Designing a minibinder against Gemmatimonas aurantiaca lumazine synthase

The starting design is a helical minibinder of 76 residues. It sits with its second helix against a helix of the target, 6,7-dimethyl-8-ribityllumazine synthase from Gemmatimonas aurantiaca, and its third helix also reaches the interface. All structures and binding outcomes here are computed predictions, and none comes from an assay.

Target sequence: MAEFSGEPRGEGRRIVVVASRFNEGVTVPLAEGAVSALVGKGVAFDNIDVLWVPGAWELPVAVRRALSSERYDAAVAVGAVIRGDTPHFDIVAGETARGLMEASRDFDVPVTLGLLTTDTLEQAEARAGGVHGNKGADAALAALEVLDLFDRALPANDYDEDGE

Starting design: SDYDDFDVEAIERRLRAVPDPREELKSLRFQLRAIEALYNKHVTEGTDASPAQVEELKTLIRYLKLQIEITERIIQ

Co-folded model of the target and the binder:
């Protein structure tokens, strides 16, 4: 039996952070935490792009467009959906998460979830740089860990045929 | 980047060419907060960052602050 795990190694990685503007008091700190974590683990500052979308609903399509460009090794999605903000909380939270998972599957690229879905704004703030840490930073580290895991244990088969 | 003198004239020329300097300022302030948070974590918590890595962050902070200062003047 062989056992593998990744380390959050950022060197040489190209990362897109896709962040929603809705609930900026929460999502800006989530995006800041993600960027800080990526740089702290060796992702070059110029290899990080940040895309701002209006709300969590737009996260999946923006991630999908970014991954289709083939410019990024992984995506980190950050956002906040707070139950009191919308009568459609369950639909927005569920369909956003599903759309992000589908983008990851479709492109075979890590898409990690820094989406807060909470009952209150205070709960979201606690997880966006408060007493419960920063979920955006956690999502960024998870993306790097998964990339490193794949490099160590499950490298893509990249053989080019010599016929040129 | 981290150990070079800044080419202030080139930086200012680039910043004067941005389409929306108010959006550029917002972006630069976001970037500065993210990098300052990382720097402050290294200084206060004693991480495994090397002295060279810490100096690189300090240089990046100075670079971002210079760009903010120039962009503020362009807006005024």
């Amino acid at each position: 039996m062989a056992e593998f795990s990744g380390e959050p190694r950022g060197e040489g990685r190209r990362i897109v952070v896709v962040a929603s503007r809705f609930n900026e008091g929460v999502t800006v700190p989530l995006a800041e935490g993600a960027v800080s974590a990526l740089v702290g683990k060796g992702v070059a500052f110029d290899n990080i792009d940040v895309l701002w979308v209006p709300g969590a609903w737009e996260l999946p399509v923006a991630v999908r467009r970014a991954l289709s460009s083939e410019r990024y090794d992984a995506a980190v999605a950050v956002g906040a959906v707070i139950r009191g903000d919308t009568p459609h909380f369950d639909i927005v939270a569920g369909e956003t998460a599903r759309g992000l998972m589908e983008a990851s599957r479709d492109f075979d690229v890590p898409v990690t979830l820094g989406l807060l879905t909470t009952d209150t704004l205070e709960q979201a703030e606690a997880r966006a740089g408060g007493v419960h840490g920063n979920k955006g930073a956690d999502a960024a580290l998870a993306a790097l860990e998964v990339l490193d895991l794949f490099d160590r244990a499950l490298p893509a088969n990249d053989y080019d045929e010599d016929g040129e | 980047s981290d150990y070079d003198d800044f080419d202030v004239e080139a930086i200012e020329r680039r910043l004067r060419a941005v389409p929306d300097p108010r959006e550029e300022l917002k972006s630069l302030r976001f970037q500065l907060r993210a990098i300052e948070a990382l720097y402050n974590k290294h200084v206060t918590e004693g991480t495994d960052a090397s002295p060279a890595q810490v100096e690189e962050l300090k240089t990046l902070i100075r670079y971002l602050k210079l760009q903010i200062e120039i962009t503020e003047r362009i807006i005024q």

On the binder's second helix, Lys26 and Arg33 form salt bridges with the target's Glu24 and Glu32, respectively. Binder Phe30 rests against target Ala31, Glu32, Val35 and Trp52. Binder Ala34 lies against target Glu32 and Val35, with a backbone hydrogen bond to Ser36. Further along, binder Ile35 and Leu38 meet target Val39, while binder Gln31, Ile35 and Leu60 gather around target Phe45. Each step mutates the parent, meaning the best design so far, and is compared with it. Mutations always refer to the binder.

Step 1 is L38A, which shortens a second-helix leucine lying against target Val39 and Gly40. Bearing this mutation, the binder is predicted to bind the target more strongly. Ala38 keeps the contact with Val39 and now nestles against target Ser36, with which it also makes a backbone hydrogen bond. A smaller side chain probably lets the two helices approach more closely. This variant becomes the parent.

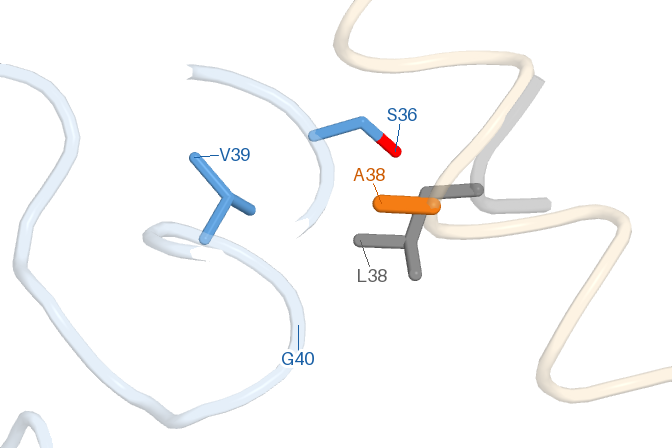
L38A beside target Ser36, Val39 and Gly40, with the old side chain in gray, the new one in orange and target residues in blue. Only one of the repeated predictions is pictured each time, with dashes for its possible hydrogen bonds; the discussion ignores those that don't recur across predictions.

Step 2 is E72I, at a third-helix glutamate with no consistent target contact. The calculation suggests essentially unchanged binding. Ile72 also stays clear of the target, so the added hydrophobic surface presumably has nothing there to cover. The parent keeps Glu72.

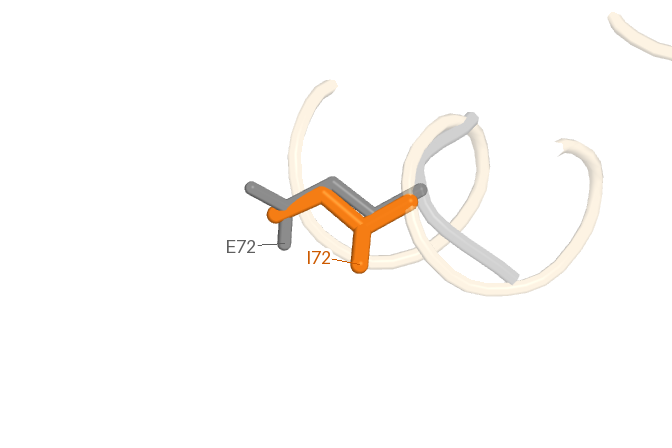
E72I, with no target residue close enough to be drawn.

Step 3, E23D, shortens a second-helix glutamate that has no stable partner on the target. In its presence, predicted binding appears unaffected. Asp23 keeps the negative charge and likewise forms no lasting contact, which may be why side-chain length matters little here. The mutation is not kept.

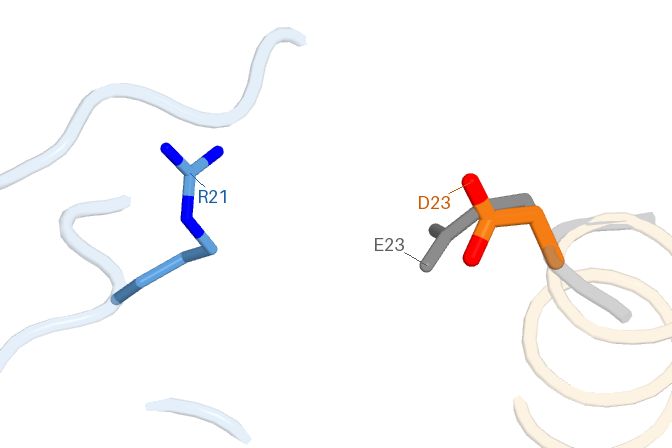
E23D with target Arg21.

Step 4 is F30Y, adding a hydroxyl to the ring that rests against target Ala31, Glu32, Val35 and Trp52. Predicted binding is greatly weakened relative to the parent. The variant cannot be placed reliably on the target, so its contacts are unknown. One plausible cause is that the hydroxyl needs both room and a hydrogen-bond partner, which this largely nonpolar patch may not offer. Phe30 stays.

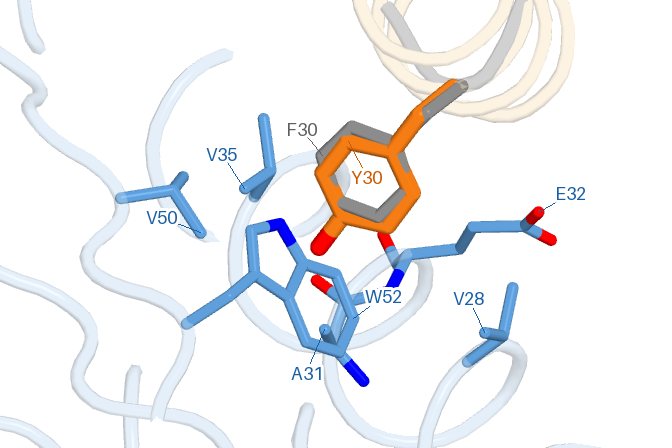
F30Y laid onto the parent's pose, among target Val28, Ala31, Glu32, Val35, Val50 and Trp52.

Step 5 is R33K, at the arginine that lies along target Glu32 and pairs with its charge. With this mutation, the binder is expected to bind with about the same strength. Lys33 reproduces both the packing and the salt bridge, suggesting that either long, positive side chain can do the job. The parent retains Arg33.

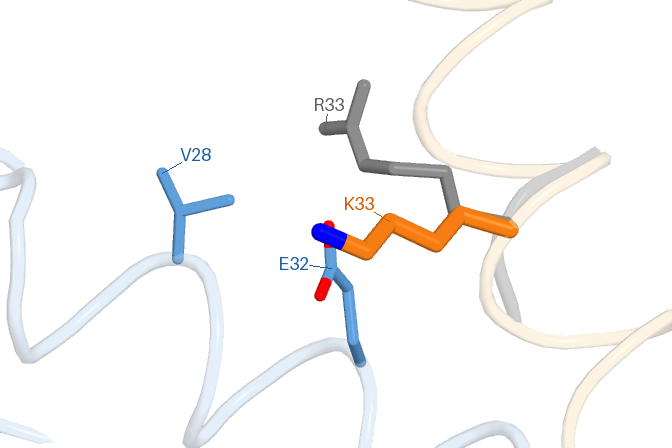
R33K with target Val28 and Glu32.

Step 6 combines H42I and L60I. His42, in the second helix, has no regular target contact, while Leu60, in the third, leans on target Phe45. Modelling the pair suggests better binding. Ile42 just grazes target Gly40, and Ile60 maintains the contact with Phe45. Elsewhere, binder Leu57 comes to rest against target Val39, and binder Gln31 loosens its contact with Phe45. The hydrophobic side chains may have settled into a better fit, but neither mutation is tested alone, so the gain belongs to the pair. Both are carried forward.

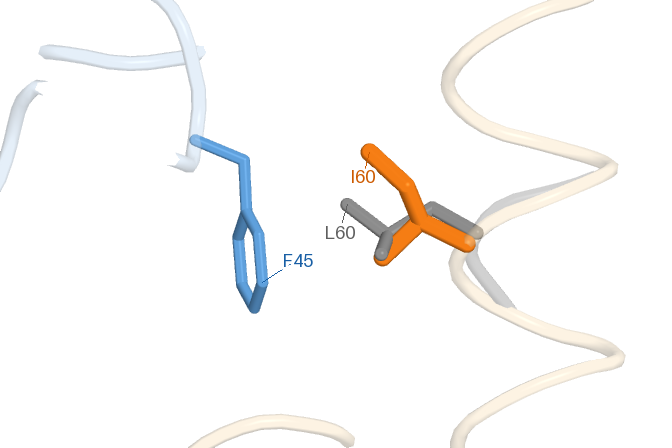
L60I with target Phe45.

Step 7 is N40Q, lengthening a second-helix asparagine that does not consistently reach the target. With Gln40 present, computed binding appears much the same. The longer amide finds no partner either, so the interface probably registers little difference. The parent is unchanged.

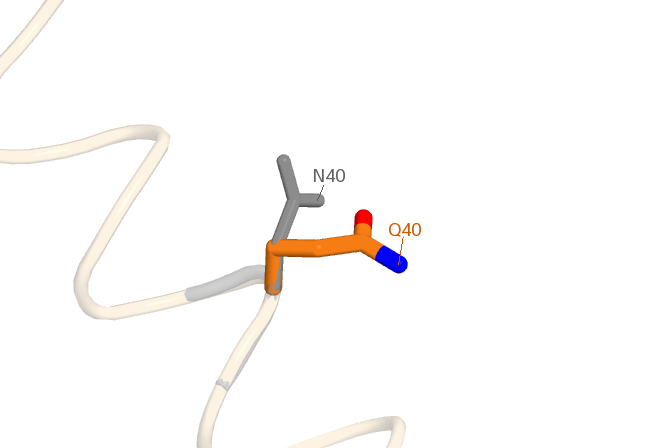
N40Q, with no target residue near enough to show.

Step 8 is A37D, at a second-helix alanine in slight contact with target Ser36. The prediction is for far weaker binding than the parent's, and no dependable binding arrangement emerges. Aspartate is larger than alanine, is less favorable in a helix and carries a charge that is costly to shield from water. Any of these could matter so close to the target helix. Ala37 remains.

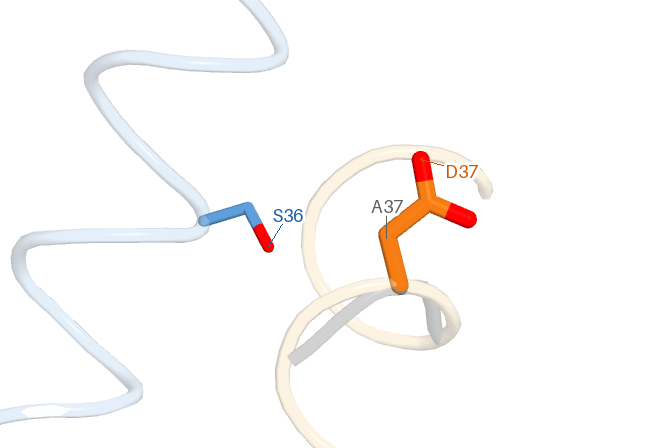
A37D laid onto the parent's pose, beside target Ser36.

Step 9, I60M, replaces the isoleucine against target Phe45. Bearing methionine here, the binder is predicted to bind less strongly. Met60 still meets Phe45, and binder Gln31 regains its packing against that ring, so the contacts alone do not explain the drop. A flexible, unbranched chain may fit less firmly than a branched one. Ile60 is retained.

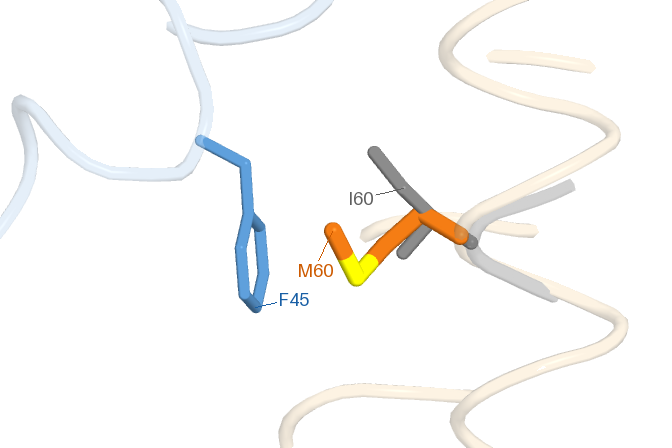
I60M with target Phe45.

Step 10 is A49L, in the loop between the binder's second and third helices, where the alanine has no persistent target contact. The calculation suggests better binding. Leu49 brushes target Val39, Gly40, Lys41 and Gly42, where the target helix ends and turns into a loop. The contact between binder Ala34 and target Glu32, seen in the starting design, is also restored. The longer nonpolar side chain probably extends the interface over the end of the helix, although its contacts are light. This variant becomes the parent.

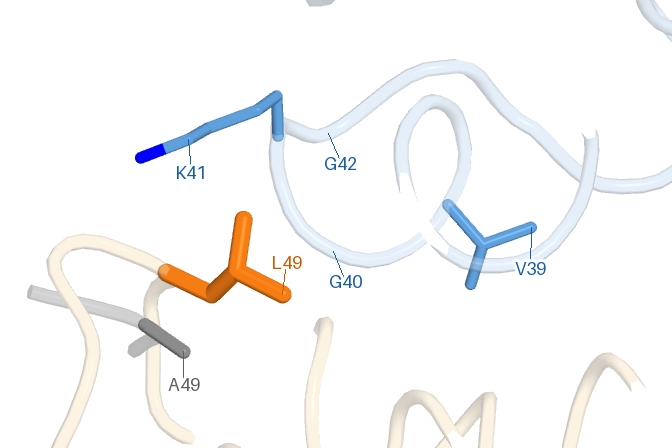
A49L with target Val39, Gly40, Lys41 and Gly42.

Step 11 combines A34K and L49F. Ala34 sits against target Glu32 and Val35 and has the backbone hydrogen bond to Ser36, while Leu49 skims target Val39 through Gly42. In the presence of both mutations, predicted binding is sharply diminished, and the position of the binder becomes uncertain. Lysine may be too long for the space that Ala34 occupies, but this pair cannot separate its effect from that of Phe49. Neither is kept.

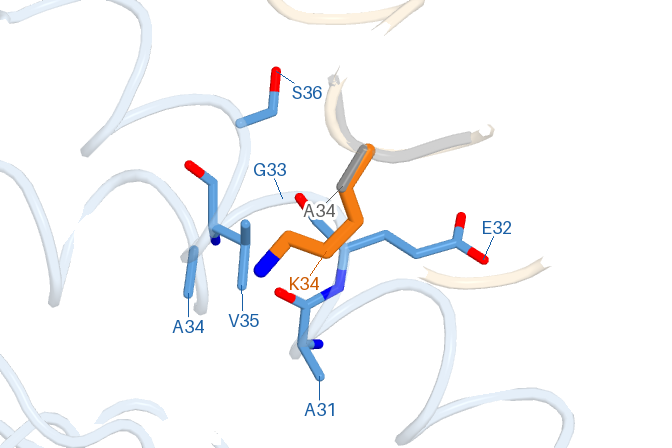
A34K laid onto the parent's pose, facing the target stretch from Ala31 to Ser36.

Step 12 is A34Q alone, at the same alanine facing target Glu32, Val35 and Ser36. Computed binding is much weaker than the parent's, again without a trustworthy model of the complex. Glutamine is uncharged and suits helices, so size is the likeliest problem. A long side chain would push the helices apart and could break the backbone hydrogen bond. Ala34 stays.

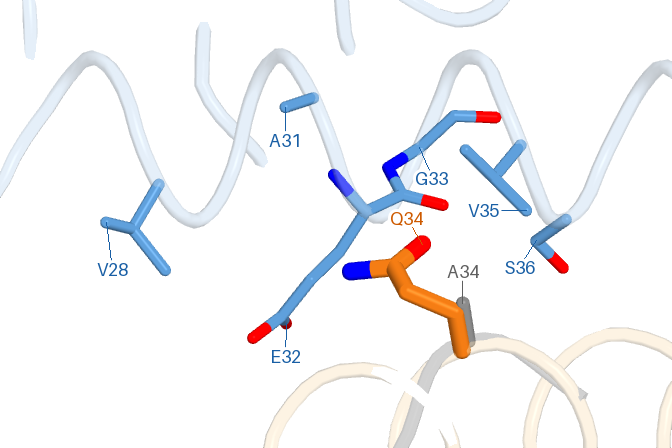
A34Q laid onto the parent's pose, near target Val28, Ala31, Glu32, Gly33, Val35 and Ser36.

Step 13 is L49D, at the loop leucine that lightly touches target Val39 through Gly42. With this mutation, the binder is expected to bind less strongly. Asp49 makes no lasting contact, even with target Lys41 nearby, and a new hydrogen bond from binder Gln53 to the backbone of target Val39 does not make up the difference. Together with step 10, this suggests that the position benefits from nonpolar reach. The parent keeps Leu49.

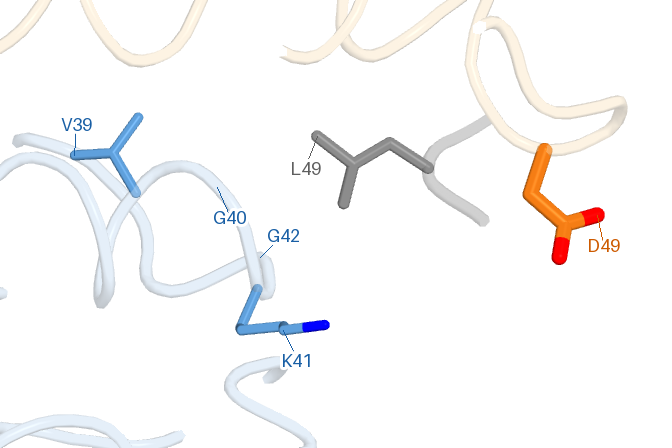
L49D with target Val39, Gly40, Lys41 and Gly42.

Step 14 pairs A34K with T47M. Ala34 lies against target Glu32, Val35 and Ser36, and Thr47, in the binder's loop, grazes target Gly40. Modelling suggests far poorer binding and yields no reliable placement. Every variant with a long side chain at position 34 fares this way, so Lys34 is the likely cause, though the effect of Met47 is unknown. Both mutations are dropped.

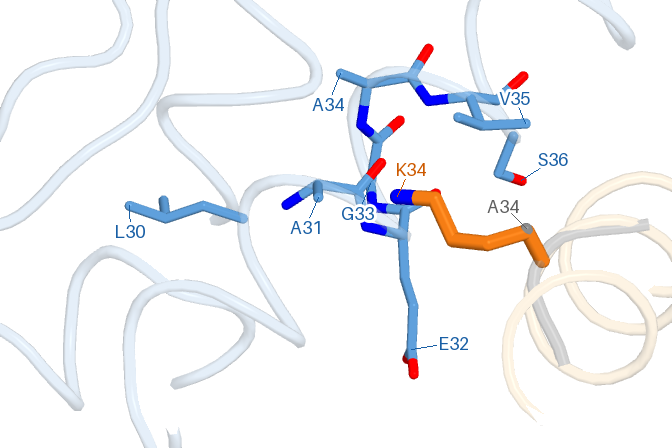
A34K laid onto the parent's pose, facing the target stretch from Leu30 to Ser36.

Step 15, F30W, enlarges the ring against target Ala31, Glu32, Val35 and Trp52. With tryptophan present, predicted binding appears diminished. Trp30 keeps those contacts and also reaches target Val50, so touching more of the target does not ensure a better design. The larger ring may fit the patch less comfortably. Phe30 is retained.

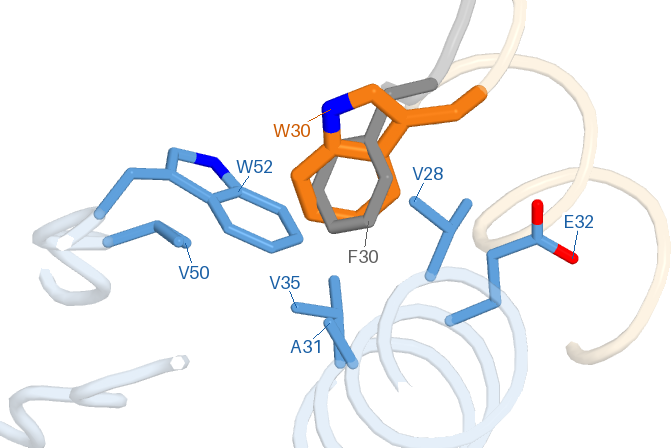
F30W among target Val28, Ala31, Glu32, Val35, Val50 and Trp52.

Step 16 combines Q31I and T47Y. In the parent, Gln31 only brushes target Phe45, and Thr47 does the same to target Gly40. Predicted binding is greatly weakened relative to the parent, and the binder has no well-defined position. Branching at position 31 or a bulky ring in the loop could disturb the fit, but the two cannot be told apart. Neither is carried forward.

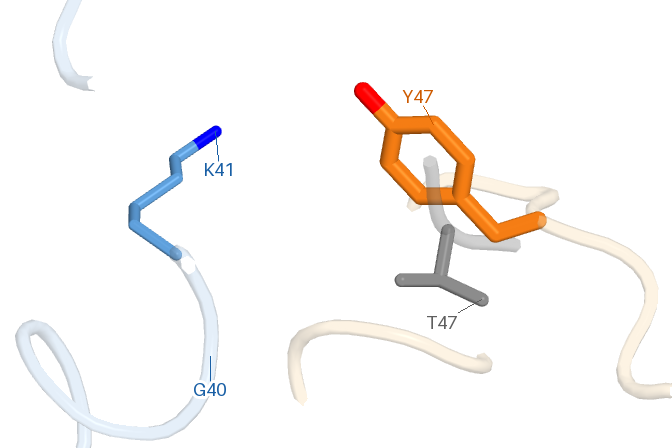
T47Y laid onto the parent's pose, beside target Gly40 and Lys41.

Step 17 is F30L, swapping the ring against target Ala31, Glu32, Val35 and Trp52 for a smaller aliphatic group. Bearing this mutation, the binder is predicted to bind less strongly. Leu30 still meets Glu32 and Trp52 but loses Ala31 and Val35, while binder Ala34 gains packing against target Ser36. Leucine seems to underfill the patch, so hydrophobicity alone is probably not enough. Phe30 stays.

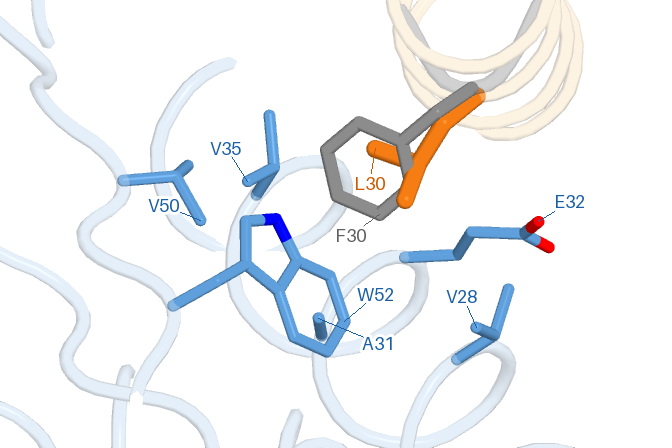
F30L among target Val28, Ala31, Glu32, Val35, Val50 and Trp52.

Step 18 combines F30Y and A37Y. Phe30 covers target Ala31, Glu32, Val35 and Trp52, and Ala37 lightly touches target Ser36. The calculation suggests much poorer binding. Tyr30 retains only Glu32 and Trp52, and Tyr37 does no more than graze Ser36. Binder Ala34 gains packing against Ser36, but the salt bridge from binder Lys26 to target Glu24 is lost. F30Y causes a large predicted loss alone in step 4, so Tyr37 cannot be assigned the blame. The parent is kept.

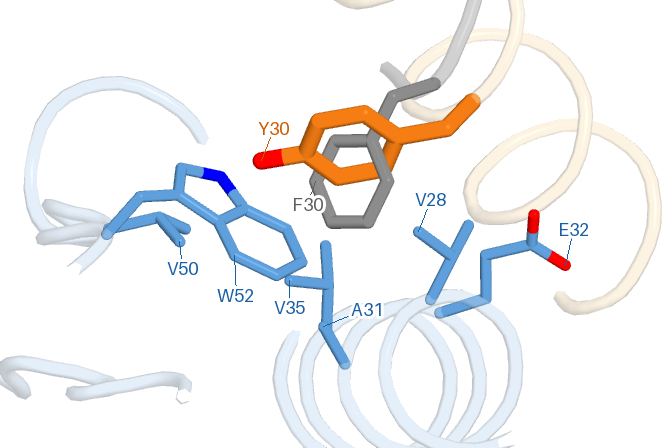
F30Y among target Val28, Ala31, Glu32, Val35, Val50 and Trp52.

Step 19 is E69K, reversing the charge of a third-helix residue with no regular target contact. In its presence, computed binding appears unaffected. Lys69 also makes no lasting contact, and is probably too far from the target for its charge to matter. Glu69 remains.

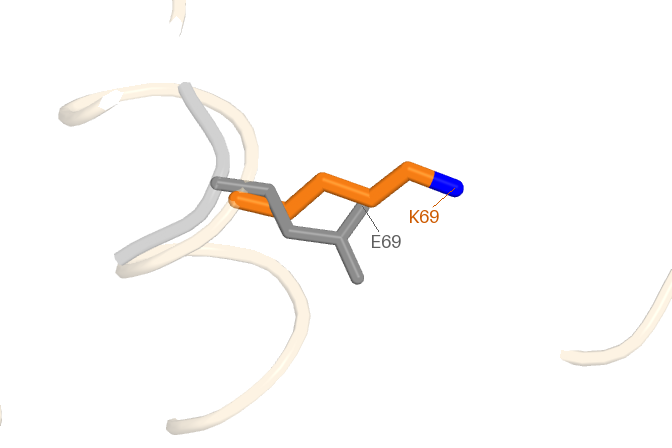
E69K, with no target residue close enough to be drawn.

The best design overall is the one from step 10, carrying L38A, H42I, A49L and L60I. It is predicted to bind far better than the starting design, and its interface is modelled with confidence.

Final design: SDYDDFDVEAIERRLRAVPDPREELKSLRFQLRAIEAAYNKIVTEGTDLSPAQVEELKTIIRYLKLQIEITERIIQ

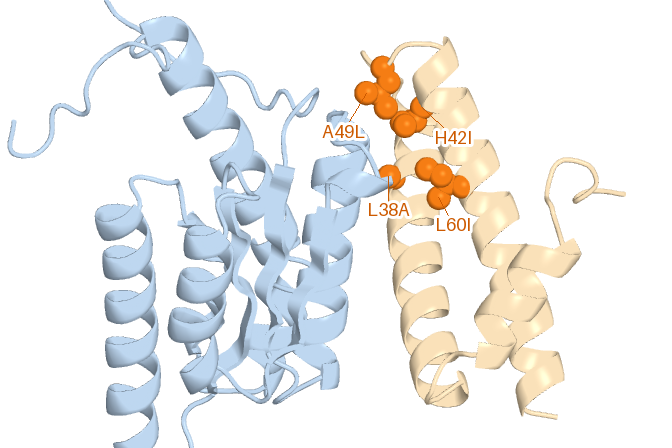
The whole final complex, with the target in pale blue, the binder in pale orange and side chains that differ from the start as orange spheres.

For this target, the predictions favor a binder helix lying close along the target helix, with small side chains where the two meet. Alanine suits binder positions 34 and 38, both of which make backbone hydrogen bonds to target Ser36, and it is the safest choice at 37. Binder position 30 favors phenylalanine for the patch formed by target Ala31, Glu32, Val35 and Trp52. Binder Lys26 pairs with target Glu24, and either arginine or lysine at 33 pairs with target Glu32.

Around target Val39 and Phase-adjacent packing at Phe45, the favored side chains are branched and nonpolar: binder Ile35, Leu57 and Ile60, the last introduced together with Ile42. Binder Leu49 adds light coverage at the end of the target helix, and binder Gln53 hydrogen-bonds to target Glu11 in the final model. The predictions argue against long side chains at binder position 34, aspartate at 37 or 49, methionine at 60, and tyrosine, tryptophan or leucine at 30. The mutations tried at 23, 40, 69 and 72, which make no lasting contact with the target, bring no predicted benefit.